# Antibody Fv design against a bacterial DUF1844 domain-containing protein

The Fv covered a mostly helical surface of its target, a bacterial DUF1844 domain-containing protein: the C-terminal helix, the short tail beyond it and the edge of a neighboring helix, where hydrophobic side chains lay among charged ones. All structures and binding outcomes here were computed, and none was tested at the bench.

Target sequence: MENNDQLFIQLMYIFHSSAMVALGKLKNPATDKIERDLEQAKQSIDILEMLKEKTKGNLSPEMSGVLDKFLTELRLNFVDEKNKDLIGS

Starting Fv: VH: EVQLVESGGGLVQPGGSLRLSCAASGFTGDYYQSHWVRQATGKGLEWVSGISASGSTYYPDSVKGRFTISRENAKNSLYLQMNSLRAGDTAVYYCARIIIEDYLSDKLTVVWGQGTTVTVSS VL: DIQMTQSPSTLSASVGDRVTITCRASQSISSRLAWYQQKPGKAPKLLIYKASNLASGVPSRFSGSGSGTEFTLTISSLQPDDFATYYCKQYKDGPTFGQGTKVEIK

Predicted starting complex, target first:
Amino acid sequence: MENNDQLFIQLMYIFHSSAMVALGKLKNPATDKIERDLEQAKQSIDILEMLKEKTKGNLSPEMSGVLDKFLTELRLNFVDEKNKDLIGS
Amino acid sequence: EVQLVESGGGLVQPGGSLRLSCAASGFTGDYYQSHWVRQATGKGLEWVSGISASGSTYYPDSVKGRFTISRENAKNSLYLQMNSLRAGDTAVYYCARIIIEDYLSDKLTVVWGQGTTVTVSS
Amino acid sequence: DIQMTQSPSTLSASVGDRVTITCRASQSISSRLAWYQQKPGKAPKLLIYKASNLASGVPSRFSGSGSGTEFTLTISSLQPDDFATYYCKQYKDGPTFGQGTKVEIK
């Protein structure tokens, strides 16, 4: 585990955390506030989707698996936060 | 076409327990909420429990601590464990699924089961 | 809990009538309101979501309007198939239903 793999993992965590902050699931460490911005959350998800497409065929199974898990988790949480008031709809 | 079928209803004494099941068929999507809604004879609809797309569970105060919603995604099944049952829990229990086609979509489809009857009586 | 109050509780109407049912929320729910139709012995059926969006397969004589705390369901020309009970449901927070409006033949 070396080099560009470590940097790519760091990059995935940056956008995962940015999305989770924008979904109101984490405090912003700079402001210590919980707030939601679904447009910003979508942007972070879009970047991870772009990373998946641009690295297609060039990631290890482990790294590809982490990226897919992040996207699945973020999309489910996005649905929940976009529709958090749809419980029982 | 998506279909939901409830089972597990019946007659139970106050203080007893029942486990309701809801089997889904014809569904392949990733984004949905699952809910239990009940209706006492001659009365309106009452939401009883829900589980969100990400798996968070929710209850109204009237059943919190007594009812537990759960799901098995591999079996496409939803459950409601009902403990400490009271006469006021007597109702037809429906399962419902709110389907969101794409995680960005505003369009909803709601599918209901036929209901299963729970009677709590001495 | 956000309480939903429907009016009227019962409505007598004839085929061809314009029918209006009102639902009031105890606090603002923005547009997070759905309307359901239920016939005796059957599960409810979604008519309207997001206050004004017609659900798939629902006849265009049904429409919904409102935002905030006041909402209406309108049936422009009542048909024999429309005699049923109608419920509003808020889904802003911990969903709650109105008590229902029964639409009966006059």

Numbering is sequential along each chain. Binder residues are labeled heavy or light, and the rest are the target's. Each variant was built on and compared with the template, the best design up to that point.

1. The variant with S to R at heavy position 54 and V to L at heavy position 110 looked like neither a better nor a worse predicted binder than the template. Heavy S54 had rested against L76 and hydrogen-bonded to D80 through both backbone and hydroxyl. Arginine traded the side-chain bond for one to N77 and brought its positive charge near K25, so gains and losses may have canceled. Heavy position 110 made no lasting contact with either side chain. Neither substitution was kept.

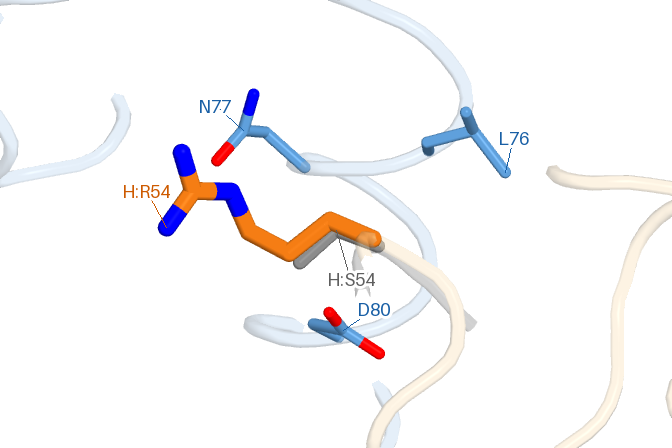
S to R at heavy position 54, with the old side chain in gray, the new one in orange and target residues L76, N77 and D80 in blue. Throughout, dashed lines are the polar contacts of just the one model drawn; only those that persist from model to model count as bonds in the text.

2. In the model, S to D at heavy position 54 appeared to leave the Fv worse at binding. The backbone still held D80, but a carboxylate now sat near that acid in place of a hydrogen-bond donor. Repulsion was the likely cost, and serine stayed.

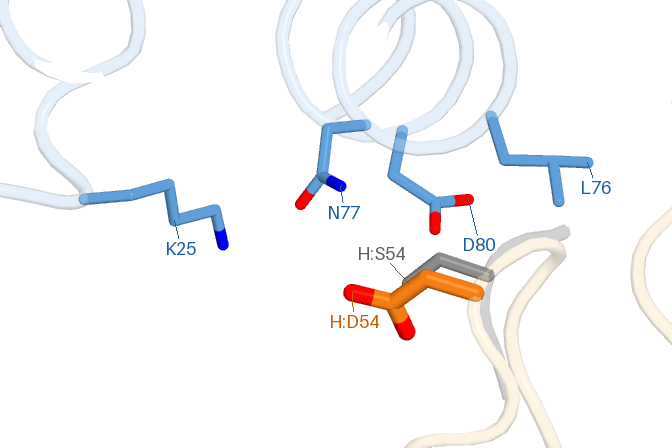
S to D at heavy position 54, with K25, L76, N77 and D80.

3. Combining Y to R at heavy position 103 with P to L at light position 95 was predicted to be strongly detrimental to binding. The tyrosine had lain against I45, R75 and F78 and hydrogen-bonded to E49. Arginine formed a salt bridge with E49, but lost I45 and approached the like charge of R75. Light L95 gave up the proline's contact with I87 and only grazed S89, while heavy Q33 and heavy H35 also lost I87. Either substitution could have been responsible, and both were dropped.

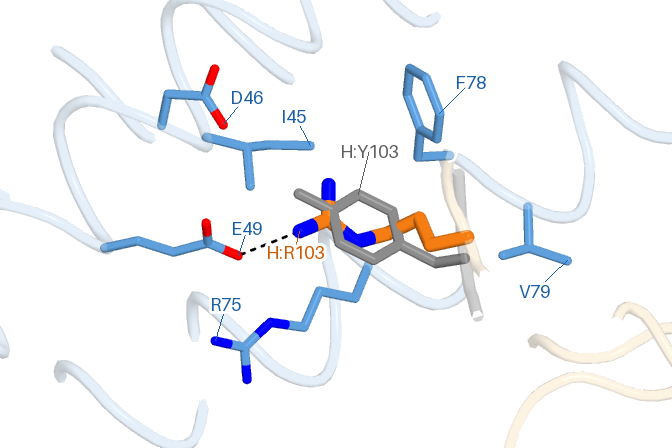
Y to R at heavy position 103, with I45, E49, R75, F78 and V79.

4. S to N at heavy position 54 did not appreciably move predicted binding. Asparagine preserved the hydrogen bonding to D80 and added a bond to N77, but heavy A53 slipped off V79 and heavy Q33 off L86. A neutral donor seemed acceptable where the similarly shaped acid had not been. The template was unchanged.

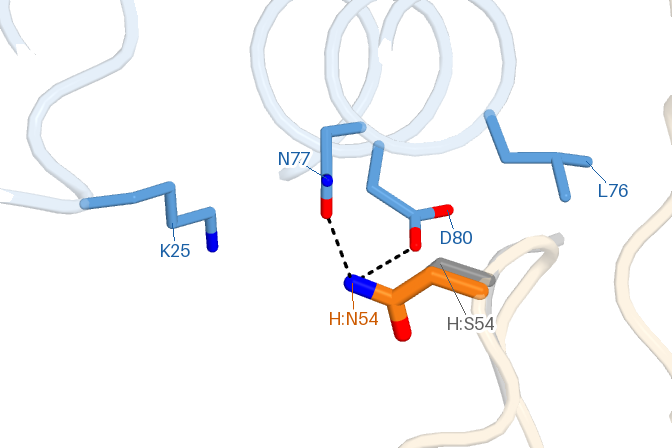
S to N at heavy position 54, with K25, L76, N77 and D80.

5. Applied to the template, S to T at heavy position 54 favored binding in the model. Threonine kept the serine's interactions and also packed against N77 and D80, plausibly through its extra methyl group. Elsewhere, heavy Q33 hydrogen-bonded to the backbone of N83, and heavy I100 settled against that residue. This variant became the template.

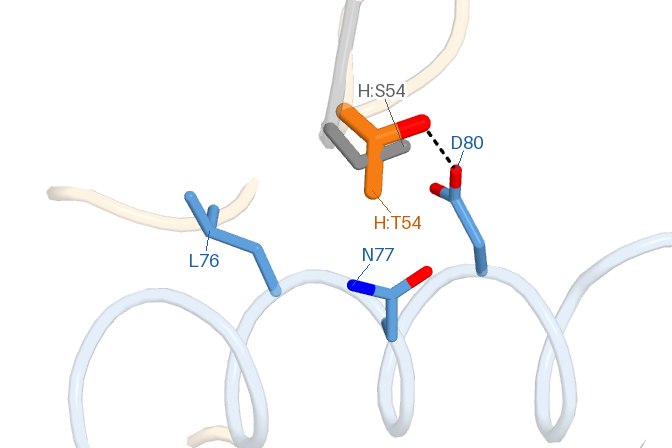
S to T at heavy position 54, with L76, N77 and D80.

6. With A to V at heavy position 96, predicted binding was judged equivalent to the template's. Alanine had made no persistent contact and valine merely brushed S89, probably too little to matter. Alanine was retained.

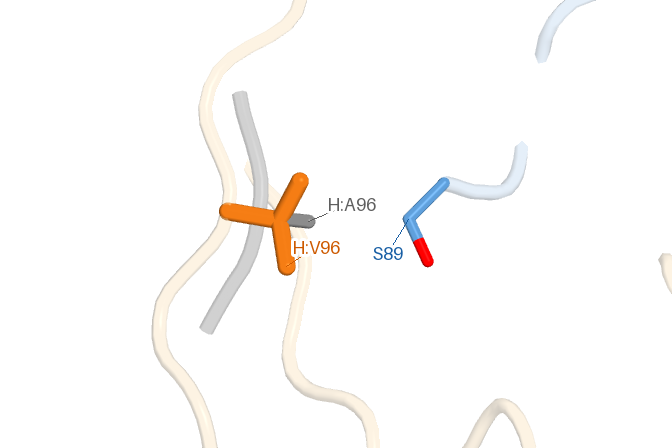
A to V at heavy position 96, with S89.

7. The variant with I to L at heavy position 98 and P to I at light position 95 looked like a worse binder in the model. Heavy position 98 switched from L86 to I87, while light position 95 lost I87 and found no steady partner. The Fv shifted, gaining backbone hydrogen bonds from heavy positions 103 to 105 to K82, but pulling heavy H35 and heavy Y58 off I87. Disturbed packing around the tail may explain the result, although the substitutions could not be judged separately. Both were discarded.

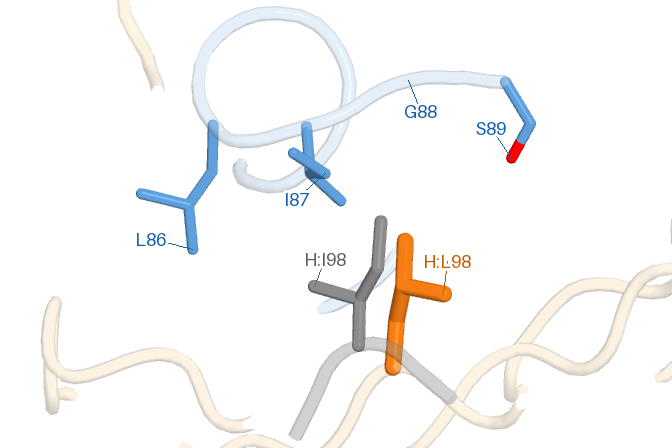
I to L at heavy position 98, with L86, I87, G88 and S89.

8. In the model, Y to D at heavy position 103 appeared to leave the Fv much worse at binding. In a shifted pose, aspartate still touched F78 and formed a salt bridge with K42, but the contacts with I45, R75 and E49 were gone. As with arginine, an ion pair seemed a poor exchange for an aromatic ring spanning the two helices. Tyrosine stayed.

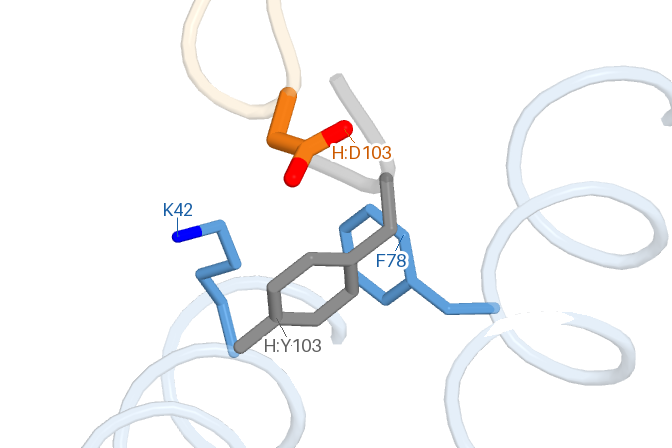
Y to D at heavy position 103, with K42 and F78, and the old binder superimposed on the new pose.

9. Y to F at light position 91 was predicted to benefit binding. Tyrosine had contacted D85 and L86, whereas phenylalanine lay along the whole stretch from K84 to G88. Removing the hydroxyl may have let the ring nestle against the tail without burying a polar group. The pose changed too: heavy Q33 exchanged its bond to N83 for one to D80, heavy H35 moved from I87 to S89, and heavy I98 met I87. The substitution joined heavy T54 in the template.

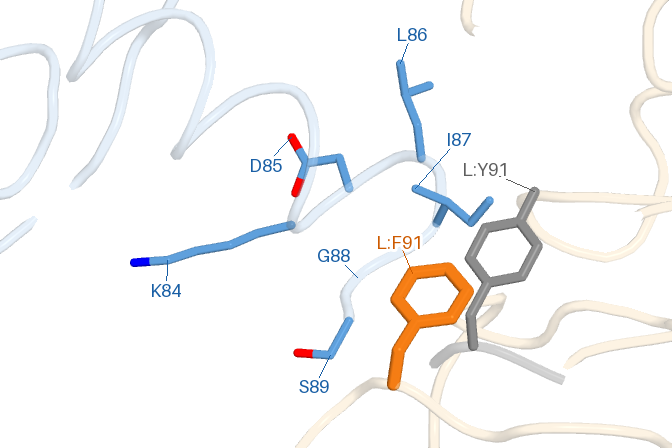
Y to F at light position 91, with target residues K84 through S89.

10. I to G at heavy position 98 impaired predicted binding. Isoleucine had packed against I87, which glycine scarcely reached. Light Y49 also lost I87, and heavy L108 lost L86, suggesting that the missing side chain had supported a wider hydrophobic seat for the tail. Isoleucine was kept.

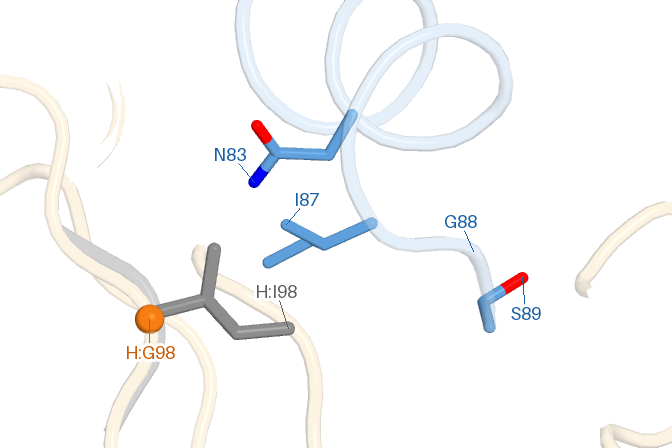
I to G at heavy position 98, with N83, I87, G88 and S89.

11. Applied together, Y to L at heavy position 31 and Y to W at heavy position 103 strongly disfavored modeled binding. Heavy Y31 had covered R75, L76 and V79, while leucine only skimmed the latter two. Tryptophan kept the packing against I45, R75 and F78, but lacked the hydrogen bond to E49 and the backbone bond to K82. Thinner packing, lost polar contacts or both could have been to blame, and the template kept both tyrosines.

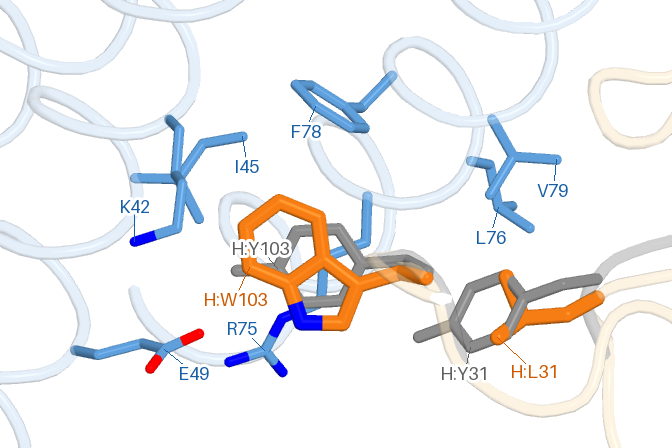
Y to L at heavy position 31 and Y to W at heavy position 103, with I45, E49, R75, L76, F78 and V79.

12. With Y to F at light position 49 and F to M at light position 91, computed binding was judged about equal to the template's. Light F49 retained L86 but lost I87, and light M91 reached only D85 and L86. As the pose shifted, heavy Q33 and heavy H35 took up I87, perhaps compensating. The pair was not adopted.

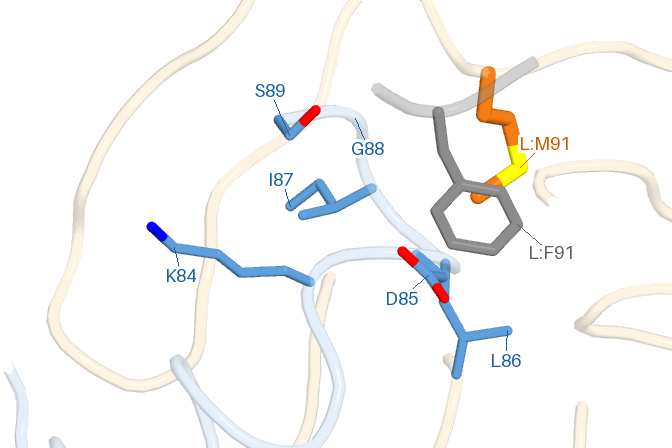
F to M at light position 91, with target residues K84 through S89.

13. The variant with I to Y at heavy position 100 and Y to F at light position 49 looked like a worse predicted binder. Heavy Y100 leaned on V79 and N83, which isoleucine had only grazed, but light F49 no longer held L86 or I87, and heavy Y103 lost its backbone bond to K82. These losses may have outweighed the new packing, though neither substitution was tested alone. The template stood.

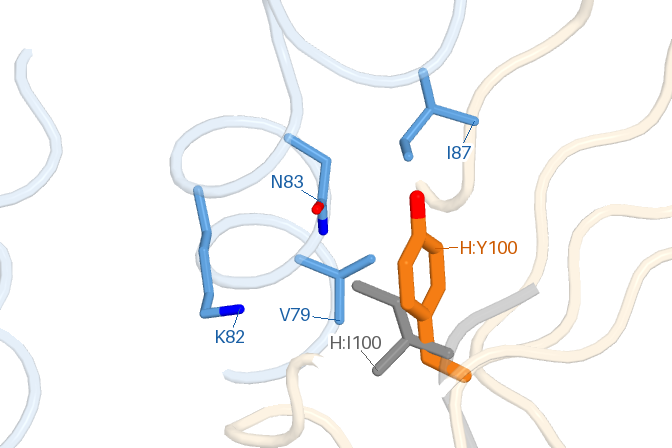
I to Y at heavy position 100, with V79, K82, N83 and I87.

14. In the model, I to L at heavy position 100 with L to P at heavy position 108 appeared to leave the Fv better at binding. Heavy L100 turned a glancing contact with V79 into proper packing. Proline kept the contacts with L86 and I87 and may have stiffened the loop. Heavy A53 also regained V79, and heavy Q33 moved its hydrogen bond from D80 to the backbone of G88. The credit could not be divided, and both substitutions entered the template.

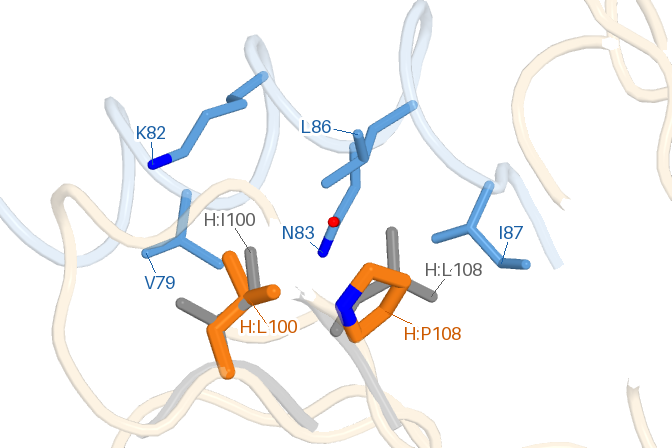
I to L at heavy position 100 and L to P at heavy position 108, with V79, K82, N83, L86 and I87.

15. T to S at heavy position 54 was predicted to be neutral for binding. Serine gave up the packing against N77 and D80 but kept L76 and the hydrogen bonds to D80. Threonine's earlier advantage may have depended on its surroundings, though the contacts did not show why. Threonine remained.

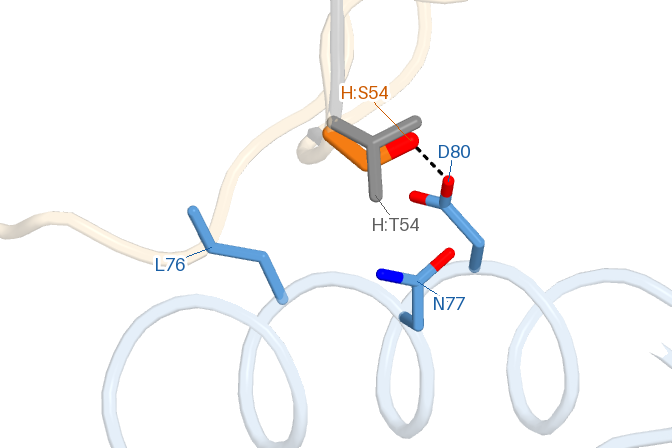
T to S at heavy position 54, with L76, N77 and D80.

The best design was variant 14, carrying heavy T54, heavy L100, heavy P108 and light F91. Its interface was modeled with confidence, and it was predicted to bind far better than the starting Fv.

Final Fv: VH: EVQLVESGGGLVQPGGSLRLSCAASGFTGDYYQSHWVRQATGKGLEWVSGISATGSTYYPDSVKGRFTISRENAKNSLYLQMNSLRAGDTAVYYCARIILEDYLSDKPTVVWGQGTTVTVSS VL: DIQMTQSPSTLSASVGDRVTITCRASQSISSRLAWYQQKPGKAPKLLIYKASNLASGVPSRFSGSGSGTEFTLTISSLQPDDFATYYCKQFKDGPTFGQGTKVEIK

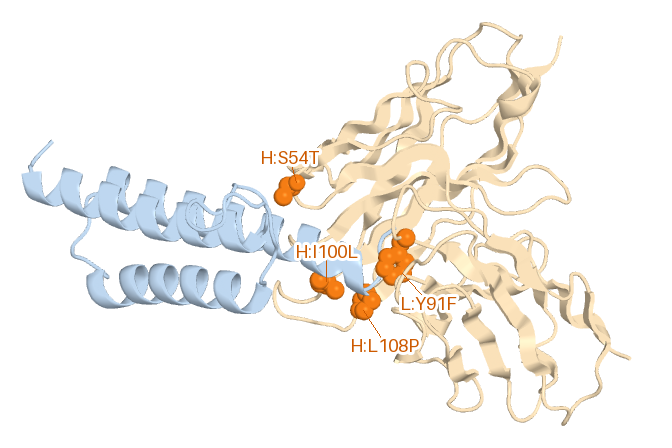
The final complex, with the target in pale blue, the binder in pale orange and the side chains that differ from the start as orange spheres.

Along the helices, the predictions favored tyrosine at heavy position 103, against I45, R75 and F78, and at heavy position 31, over R75, L76 and V79. Every variant replacing either fared much worse, although only aspartate at heavy position 103 was tested alone. The hydrogen bond to E49 was absent from the final model, so it seemed dispensable. Facing D80, heavy position 54 suited a small hydroxyl side chain and tolerated other donors, but not an acid. Salt bridges from heavy D106 to K82 and light R32 to D85 appeared in both the starting and final models, but were never probed.

Toward the tail, the predictions favored a hydrophobic seat for L86 and I87, built from light F91, light Y49 and heavy I98, with heavy P108 introduced alongside heavy L100 on V79. They argued against hollowing out that seat with glycine, or trading aromatic packing for a salt bridge. Replacing light P95 also warranted caution, although it was only tried in pairs.